Substitutions in a minibinder against a CdiI immunity protein domain

The target was a CdiI immunity protein domain-containing protein from the Telluria group.

Target sequence: MTSLLKVFDTVMLSDQEWEELVEIDIEREDELFRAFRKYATPEYESMDPTSQTMIRDAVLAACSEVDLYSREIMQRLSLPFSPITNPQLFFTTLREAIAE

Starting minibinder sequence: SLSPRERRQRVLREIRRRLLARLAKNPPSPEAAIIIEEIVKKYKKKGYSDREIDKIIEKALGVSVLSDAEYDYVFLALIDN

This is the structural model for those sequences.
């Protein structure tokens, strides 16, 4: 799952992308879903089927262990919208964005 | 107060410090470091995006998933170039 979410890492973003993502309210499902559809879904769709299956399984696992996975993500990645204040919303919205 | 660009640069400097601390404890192999540096410098000069460069590095190292040390080194190299 970190391999997908690194699209949001400050290192990987242009100045313009970073400025956009810094202002997103990840407590709002519609704003979060739009961000995932713009940045995460295209990366996921570019992956081969085996990698896609691994990502889907990891996101499902994260939905069962939201606090553990959100802490690991925040430790590994420098997200512009960090901290992940509602991990349940974060992972369920990510699951929906990649399910279409 | 800082512009959005200056705020991002300040965040990048902090990330760089954290990457250096982690790499001091867990460096990549010297061979991987050379490959990463060469690819980053070459393709940054050619105007490739950081995402494109990351994919090229994964292919050159012959792995589907970079190790933690390799990830950290790629990010450091992207910041510094």
């Amino acid at each position: 799952m970190t391999s997908l979410l690194k699209v949001f890492d400050t290192v990987m973003l242009s100045d313009q992308e970073w400025e956009e993502l810094v202002e997103i309210d990840i407590e709002r499902e519609d704003e979060l879903f739009r961000a995932f559809r713009k940045y995460a879904t295209p990366e996921y769709e570019s992956m081969d089927p085996t990698s896609q299956t691994m990502i889907r399984d990891a996101v499902l696992a994260a939905c069962s262990e939201v606090d553990l996975y959100s802490r690991e993500i925040m430790q590994r990645l420098s997200l512009p919208f960090s901290p992940i204040t509602n991990p349940q919303l974060f992972f369920t919205t990510l699951r929906e964005a990649i399910a279409e | 107060s800082l512009s959005p660009r200056e705020r991002r640069q300040r965040v990048l400097r902090e990330i760089r410090r954290r990457l250096l601390a982690r790499l001091a404890k867990n460096p990549p192999s010297p061979e991987a470091a050379i490959i990463i540096e060469e690819i980053v410098k070459k393709y940054k000069k050619k105007g490739y995006s950081d995402r494109e460069i990351d994919k090229i590095i994964e292919k050159a190292l012959g792995v589907s998933v970079l190790s933690d040390a390799e990830y950290d080194y790629v990010f450091l190299a992207l910041i510094d170039n």

All structures and binding effects described here were computed, and none was measured.

The first step was I15V, in the binder's first helix, where Ile15 rested against the target's Thr10, Val11 and Ser78. The variant was predicted to bind about as well as the starting design, which remained the incumbent, the best design so far. Valine, one carbon shorter, only grazed Val11 and Ser78, and binder Arg51 lost a hydrogen bond to the backbone of target Val7. Close packing at position 15 apparently added little in this design.

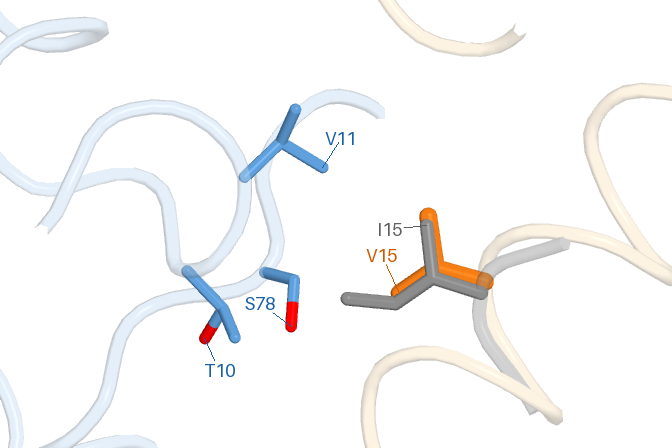
I15V beside target Thr10, Val11 and Ser78, with the old side chain gray, the new one orange and the target's residues blue. Dashes in these pictures mark polar contacts in a single prediction; the text follows the consensus of the predictions, so the two can differ.

Next came F75N in the fourth helix, where the binder's Phe75 lay against target Asp9, Val11 and Met12. This design was predicted to bind far better and became the incumbent. Asn75 touched only Val11, but nearby binder Tyr71 gained a hydrogen bond to Asp9 and contact with Met12. Binder Arg51 moved its backbone hydrogen bond from target Val7 to Met12, while the binder's own Val11 lost contact with target Thr10. The bulky ring may have kept its neighbors from settling onto this target loop.

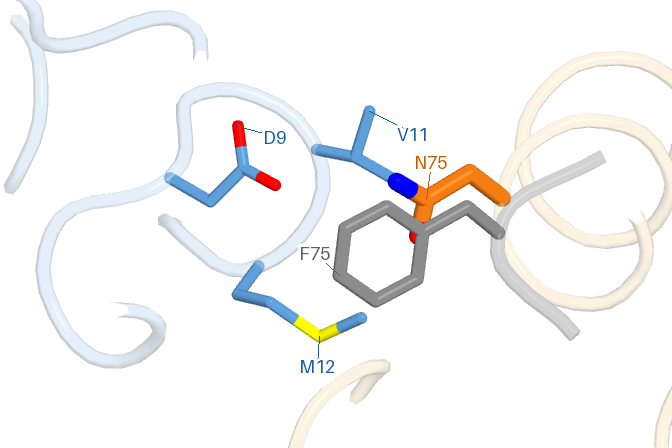
F75N with target Asp9, Val11 and Met12.

With Asn75 carried forward, P4L replaced a proline near the start of the first helix that touched target Glu19. Predicted binding was better, and the substitution was kept. Leu4 also touched Glu19, while binder Arg7 lost contact with target Trp18, binder Leu12 with target Val11, and the backbone of binder Asp68 its hydrogen bond to target Arg76. These contacts did not explain the gain.

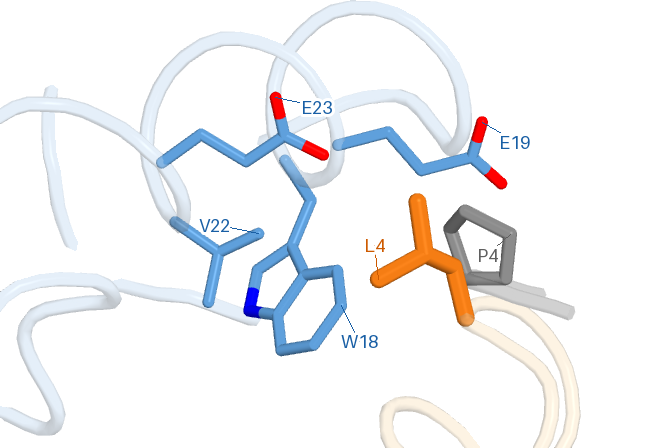
P4L with target Trp18, Glu19, Val22 and Glu23.

R8H changed the next turn of that helix. The binder's Arg8 hydrogen-bonded to the backbone of target Thr10 and Leu13, formed a salt bridge with Asp15 and lay against Trp18. The variant was predicted to bind far worse and was dropped. His8 still reached Thr10, Asp15 and Trp18, but the Leu13 bond disappeared and the salt bridge became a hydrogen bond. Histidine is shorter and mostly neutral, which probably cost more than the restored packing of binder Arg7 and Leu12 could repay.

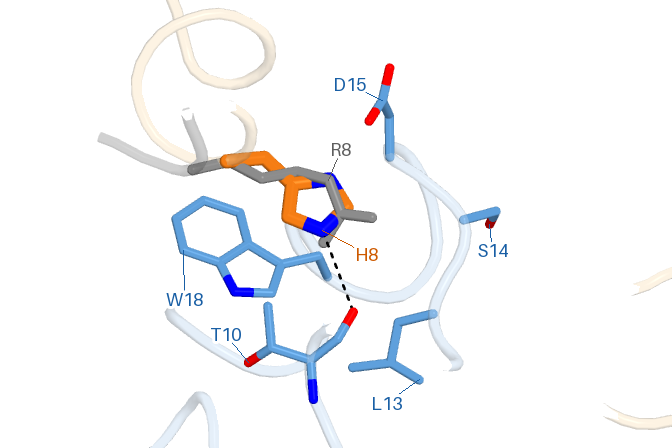
R8H with target Thr10, Leu13, Asp15 and Trp18.

Farther along the first helix, R18M replaced an arginine that hydrogen-bonded to target Ser78. Predicted binding was far worse, so the incumbent stood. The variant could not be placed reliably on the target, leaving its contacts unknown. Methionine lacks both the charge and the hydrogen bond donors of arginine, and either loss might have mattered.

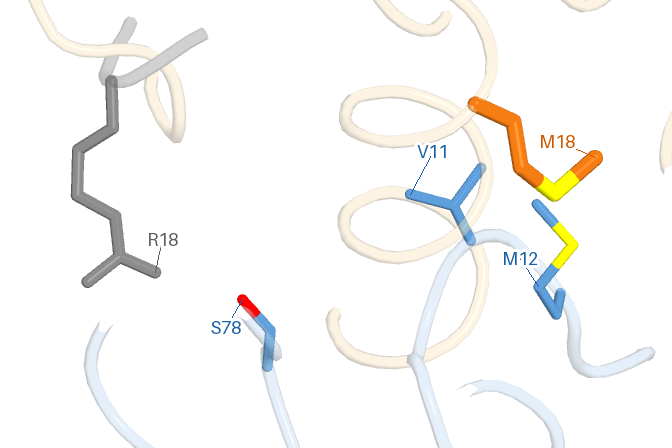
R18M laid onto the earlier design's pose, with target Val11, Met12 and Ser78.

R51I was a step in the third helix. The binder's Arg51 lay against target Val7 and Met12, hydrogen-bonded to the Met12 backbone and formed a salt bridge with Glu17. Binding was predicted to be about the same, and arginine stayed. Isoleucine gave up the polar interactions but kept both nonpolar contacts, while binder Leu12 and Asp54 gained packing against target Val11 and Lys6, respectively. Packing may have offset the missing bonds.

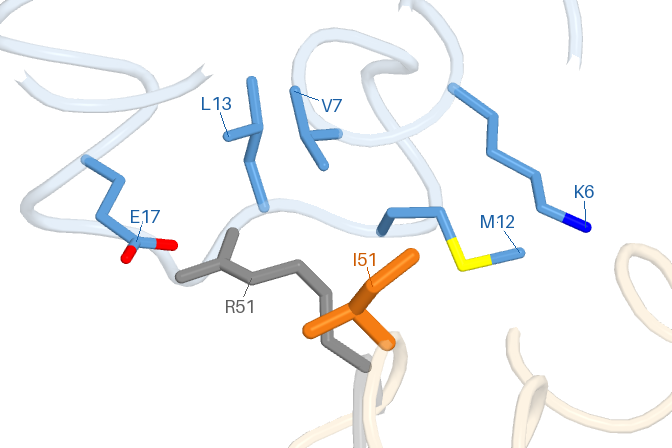
R51I with target Lys6, Val7, Met12 and Glu17.

R51A cut the same arginine, with its contacts to Val7, Met12 and Glu17, back to a methyl group. This variant was predicted to bind far worse and was set aside. Ala51 scarcely reached Met12, and binder Asp50 lost its contact with that residue. Taken with the isoleucine result, this suggested that the position needed enough side chain to reach the target, though not necessarily a charge.

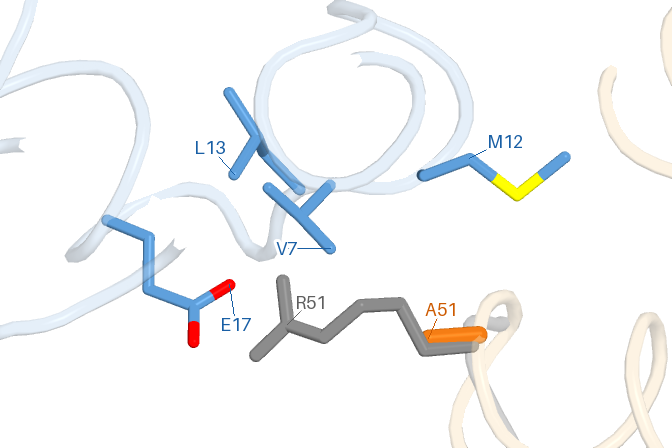
R51A with target Val7, Met12, Leu13 and Glu17.

The neighboring substitution D50N altered a binder aspartate that touched target Met12. The design was predicted to bind better and became the incumbent. Asn50 kept that contact and added a hydrogen bond to the backbone of target Val11. Asparagine is close to aspartate in size, but its amide can donate to a backbone carbonyl, a likely source of the gain. Removing a negative charge near an acidic target may also have helped.

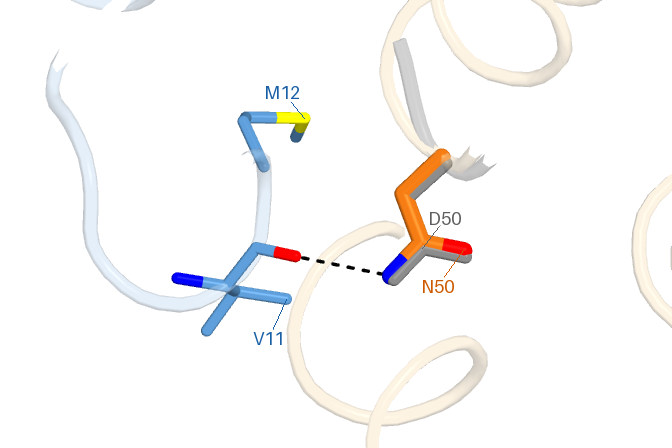
D50N with target Val11 and Met12.

R8T replaced the binder arginine that held target Thr10, Leu13, Asp15 and Trp18. Against the new incumbent, it was predicted to bind worse and was not kept. Thr8 only brushed Asp15 and Trp18, with no backbone hydrogen bonds or salt bridge. Binder Leu4 gained contact with Trp18, but binder Leu12 and Arg51 lost packing against target Thr10 and Val7, respectively. A short, neutral side chain seemed unable to span this site.

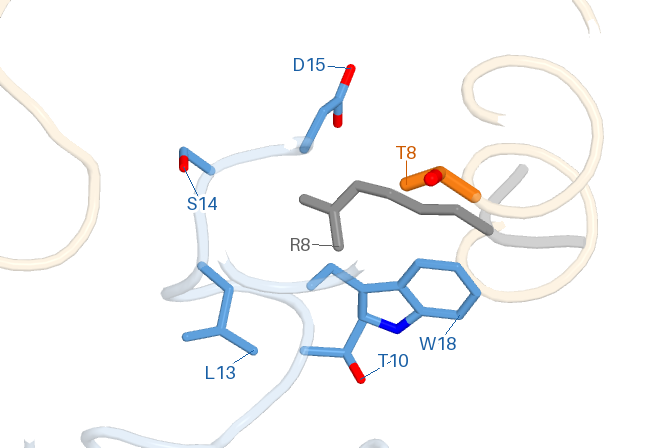
R8T with target Thr10, Leu13, Asp15 and Trp18.

R22E reversed a charge in the first helix, where the binder's Arg22 sat close to the similarly positive target Arg76. Predicted binding was far worse, and Arg22 was retained. No dependable structure of the complex emerged. Local charges would have suggested a new salt bridge, so the contacts offered no explanation, although the target's overall negative charge may have played a part.

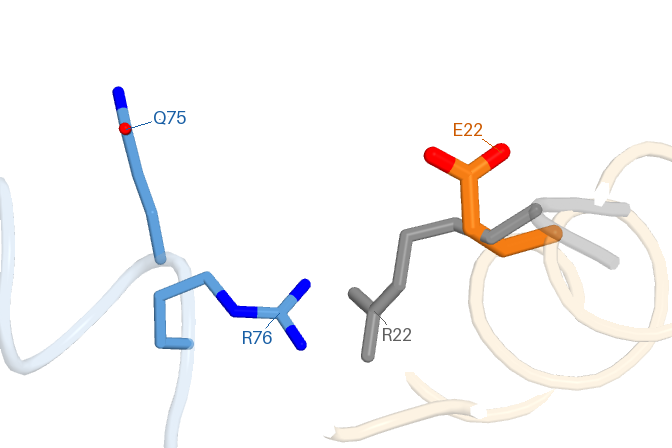
R22E laid onto the earlier design's pose, with target Gln75 and Arg76.

R51H returned to binder Arg51, which now touched target Val7 and Met12, hydrogen-bonded to both backbones and paired with Glu17. The variant was predicted to bind about as well, leaving the incumbent in place. His51 exchanged all those contacts for a hydrogen bond to target Glu43. Like isoleucine, and unlike alanine, it was perhaps large enough to find a useful contact.

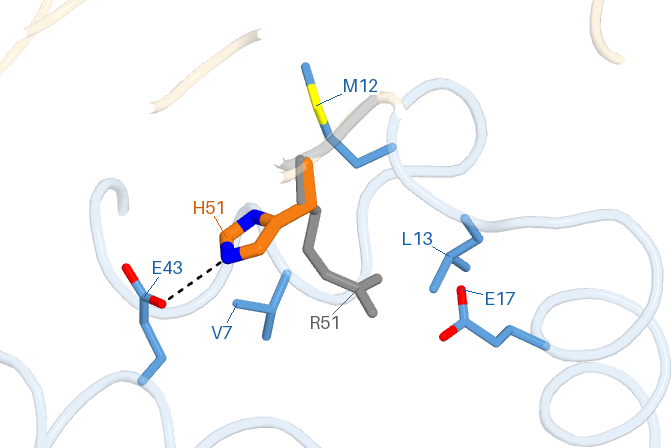
R51H with target Val7, Met12, Glu17 and Glu43.

L4W put a large aromatic ring where the binder's Leu4 touched target Glu19. It was predicted to bind far worse and was discarded. Trp4 found no stable partner and the binder shifted, with its Leu12, Ile15 and Asn50 losing their packing against target Thr10, Val11 and Met12, respectively. Tryptophan was probably too bulky for the original arrangement.

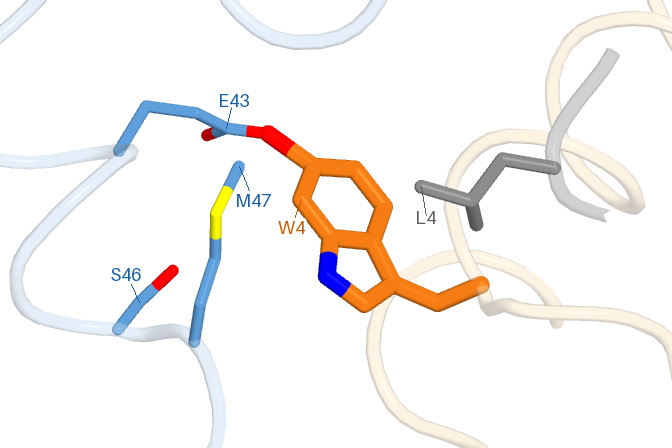
L4W with the old binder laid onto the new pose, beside target Glu43, Ser46 and Met47.

R22V replaced the binder arginine near target Arg76 with a small, neutral side chain. Binding was predicted to be far worse, and the incumbent held. As with glutamate, the binder's placement was uncertain. Added negative charge could therefore not account for both results. Arginine may have contributed through long-range attraction or helix stability, but the contacts did not show how.

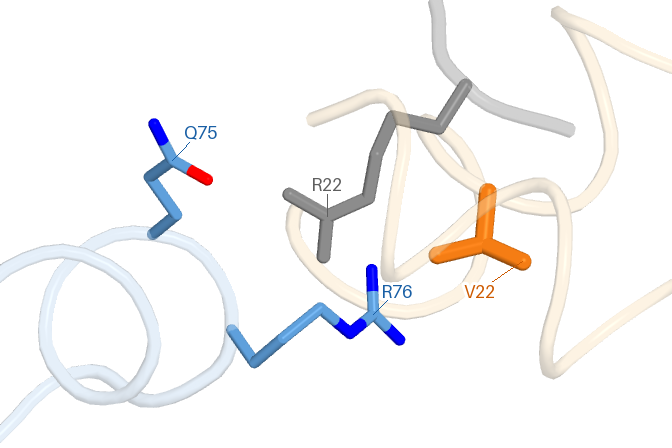
R22V laid onto the earlier design's pose, with target Gln75 and Arg76.

R8K put lysine in place of the binder arginine contacting target Thr10, Leu13, Asp15 and Trp18. Predicted binding was essentially unchanged, and Arg8 stayed. Lys8 kept the Asp15 salt bridge, the Leu13 backbone bond and the Trp18 contact, and touched Thr10 without a hydrogen bond. Binder Arg5 also paired with Asp15, and binder Leu12 regained target Val11. Compared with histidine and threonine, lysine suggested that length and positive charge were what counted here.

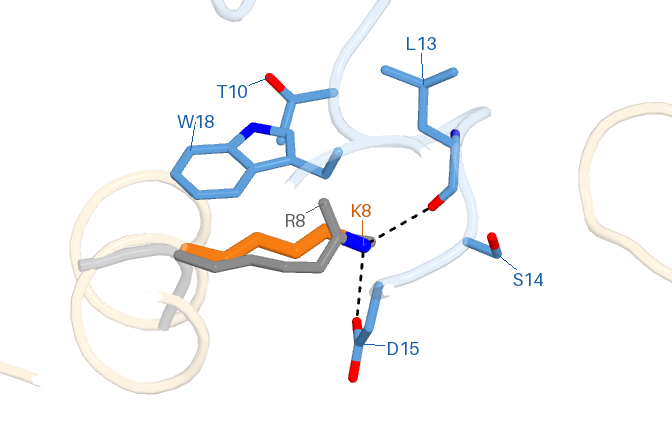
R8K with target Thr10, Leu13, Asp15 and Trp18.

V65N altered a binder loop where Val65 lightly brushed target Ser3. The variant was predicted to bind much as before and was not adopted. Asn65 made the same faint contact, so the position probably lay too far toward the rim for this change to matter.

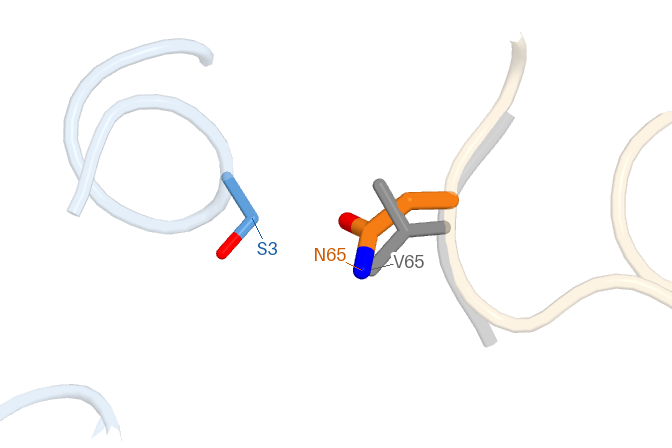
V65N with target Ser3.

L4T placed a small polar residue where binder Leu4 met target Glu19. Predicted binding stayed about level, and leucine remained. Thr4 touched Trp18 and Glu19 and hydrogen-bonded to the latter. Binder Arg5 gained a salt bridge with target Asp15, and binder Leu12 a contact with target Val11. Extra contacts thus did not guarantee better predicted binding.

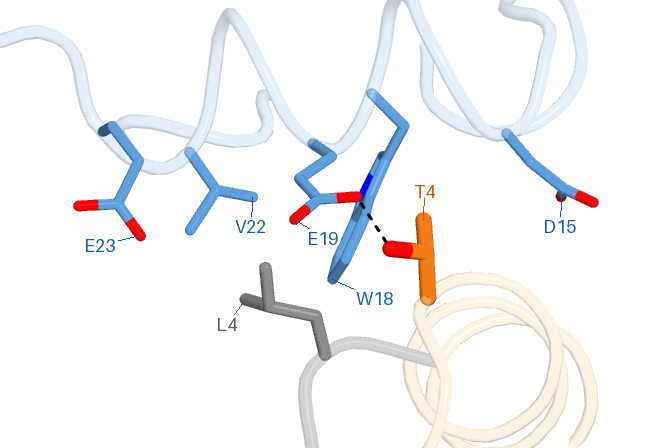
L4T with target Asp15, Trp18, Glu19, Val22 and Glu23.

The best design overall carried P4L, D50N and F75N. It was predicted to bind far better than the start, and its interface was modelled with confidence.

Final sequence: SLSLRERRQRVLREIRRRLLARLAKNPPSPEAAIIIEEIVKKYKKKGYSNREIDKIIEKALGVSVLSDAEYDYVNLALIDN

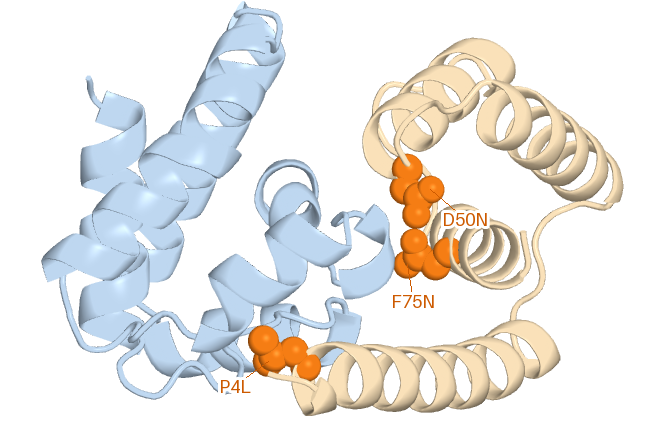
The final complex, with the target pale blue, the binder pale orange and the side chains that differ from the start as orange spheres.

Overall, the predictions favored a binder that surrounded the target's stretch from Asp9 to Leu13 with packing and hydrogen bonds. They preferred asparagine to aspartate at binder position 50, beside the target backbone, and to phenylalanine at 75. Position 8 called for a long, positive side chain, arginine or lysine, to reach target Asp15 and the nearby backbone. Position 51 accepted arginine, isoleucine or histidine, and position 4 leucine or threonine. Arginines 18 and 22 were best retained, although the reasons remained uncertain.

In the final model, binder Leu12, Ile15, Tyr71, Leu78 and Ile79 packed around target Thr10, Val11 and Met12. Salt bridges joined binder Asp54 and Glu58 to target Lys6, binder Lys55 to target Glu43, and binder Asp68 and Asp72 to target Arg76. Of these binder positions only 15 was varied, and it tolerated valine. The predictions disfavored tryptophan at 4, histidine or threonine at 8, methionine at 18, glutamate or valine at 22, and alanine at 51.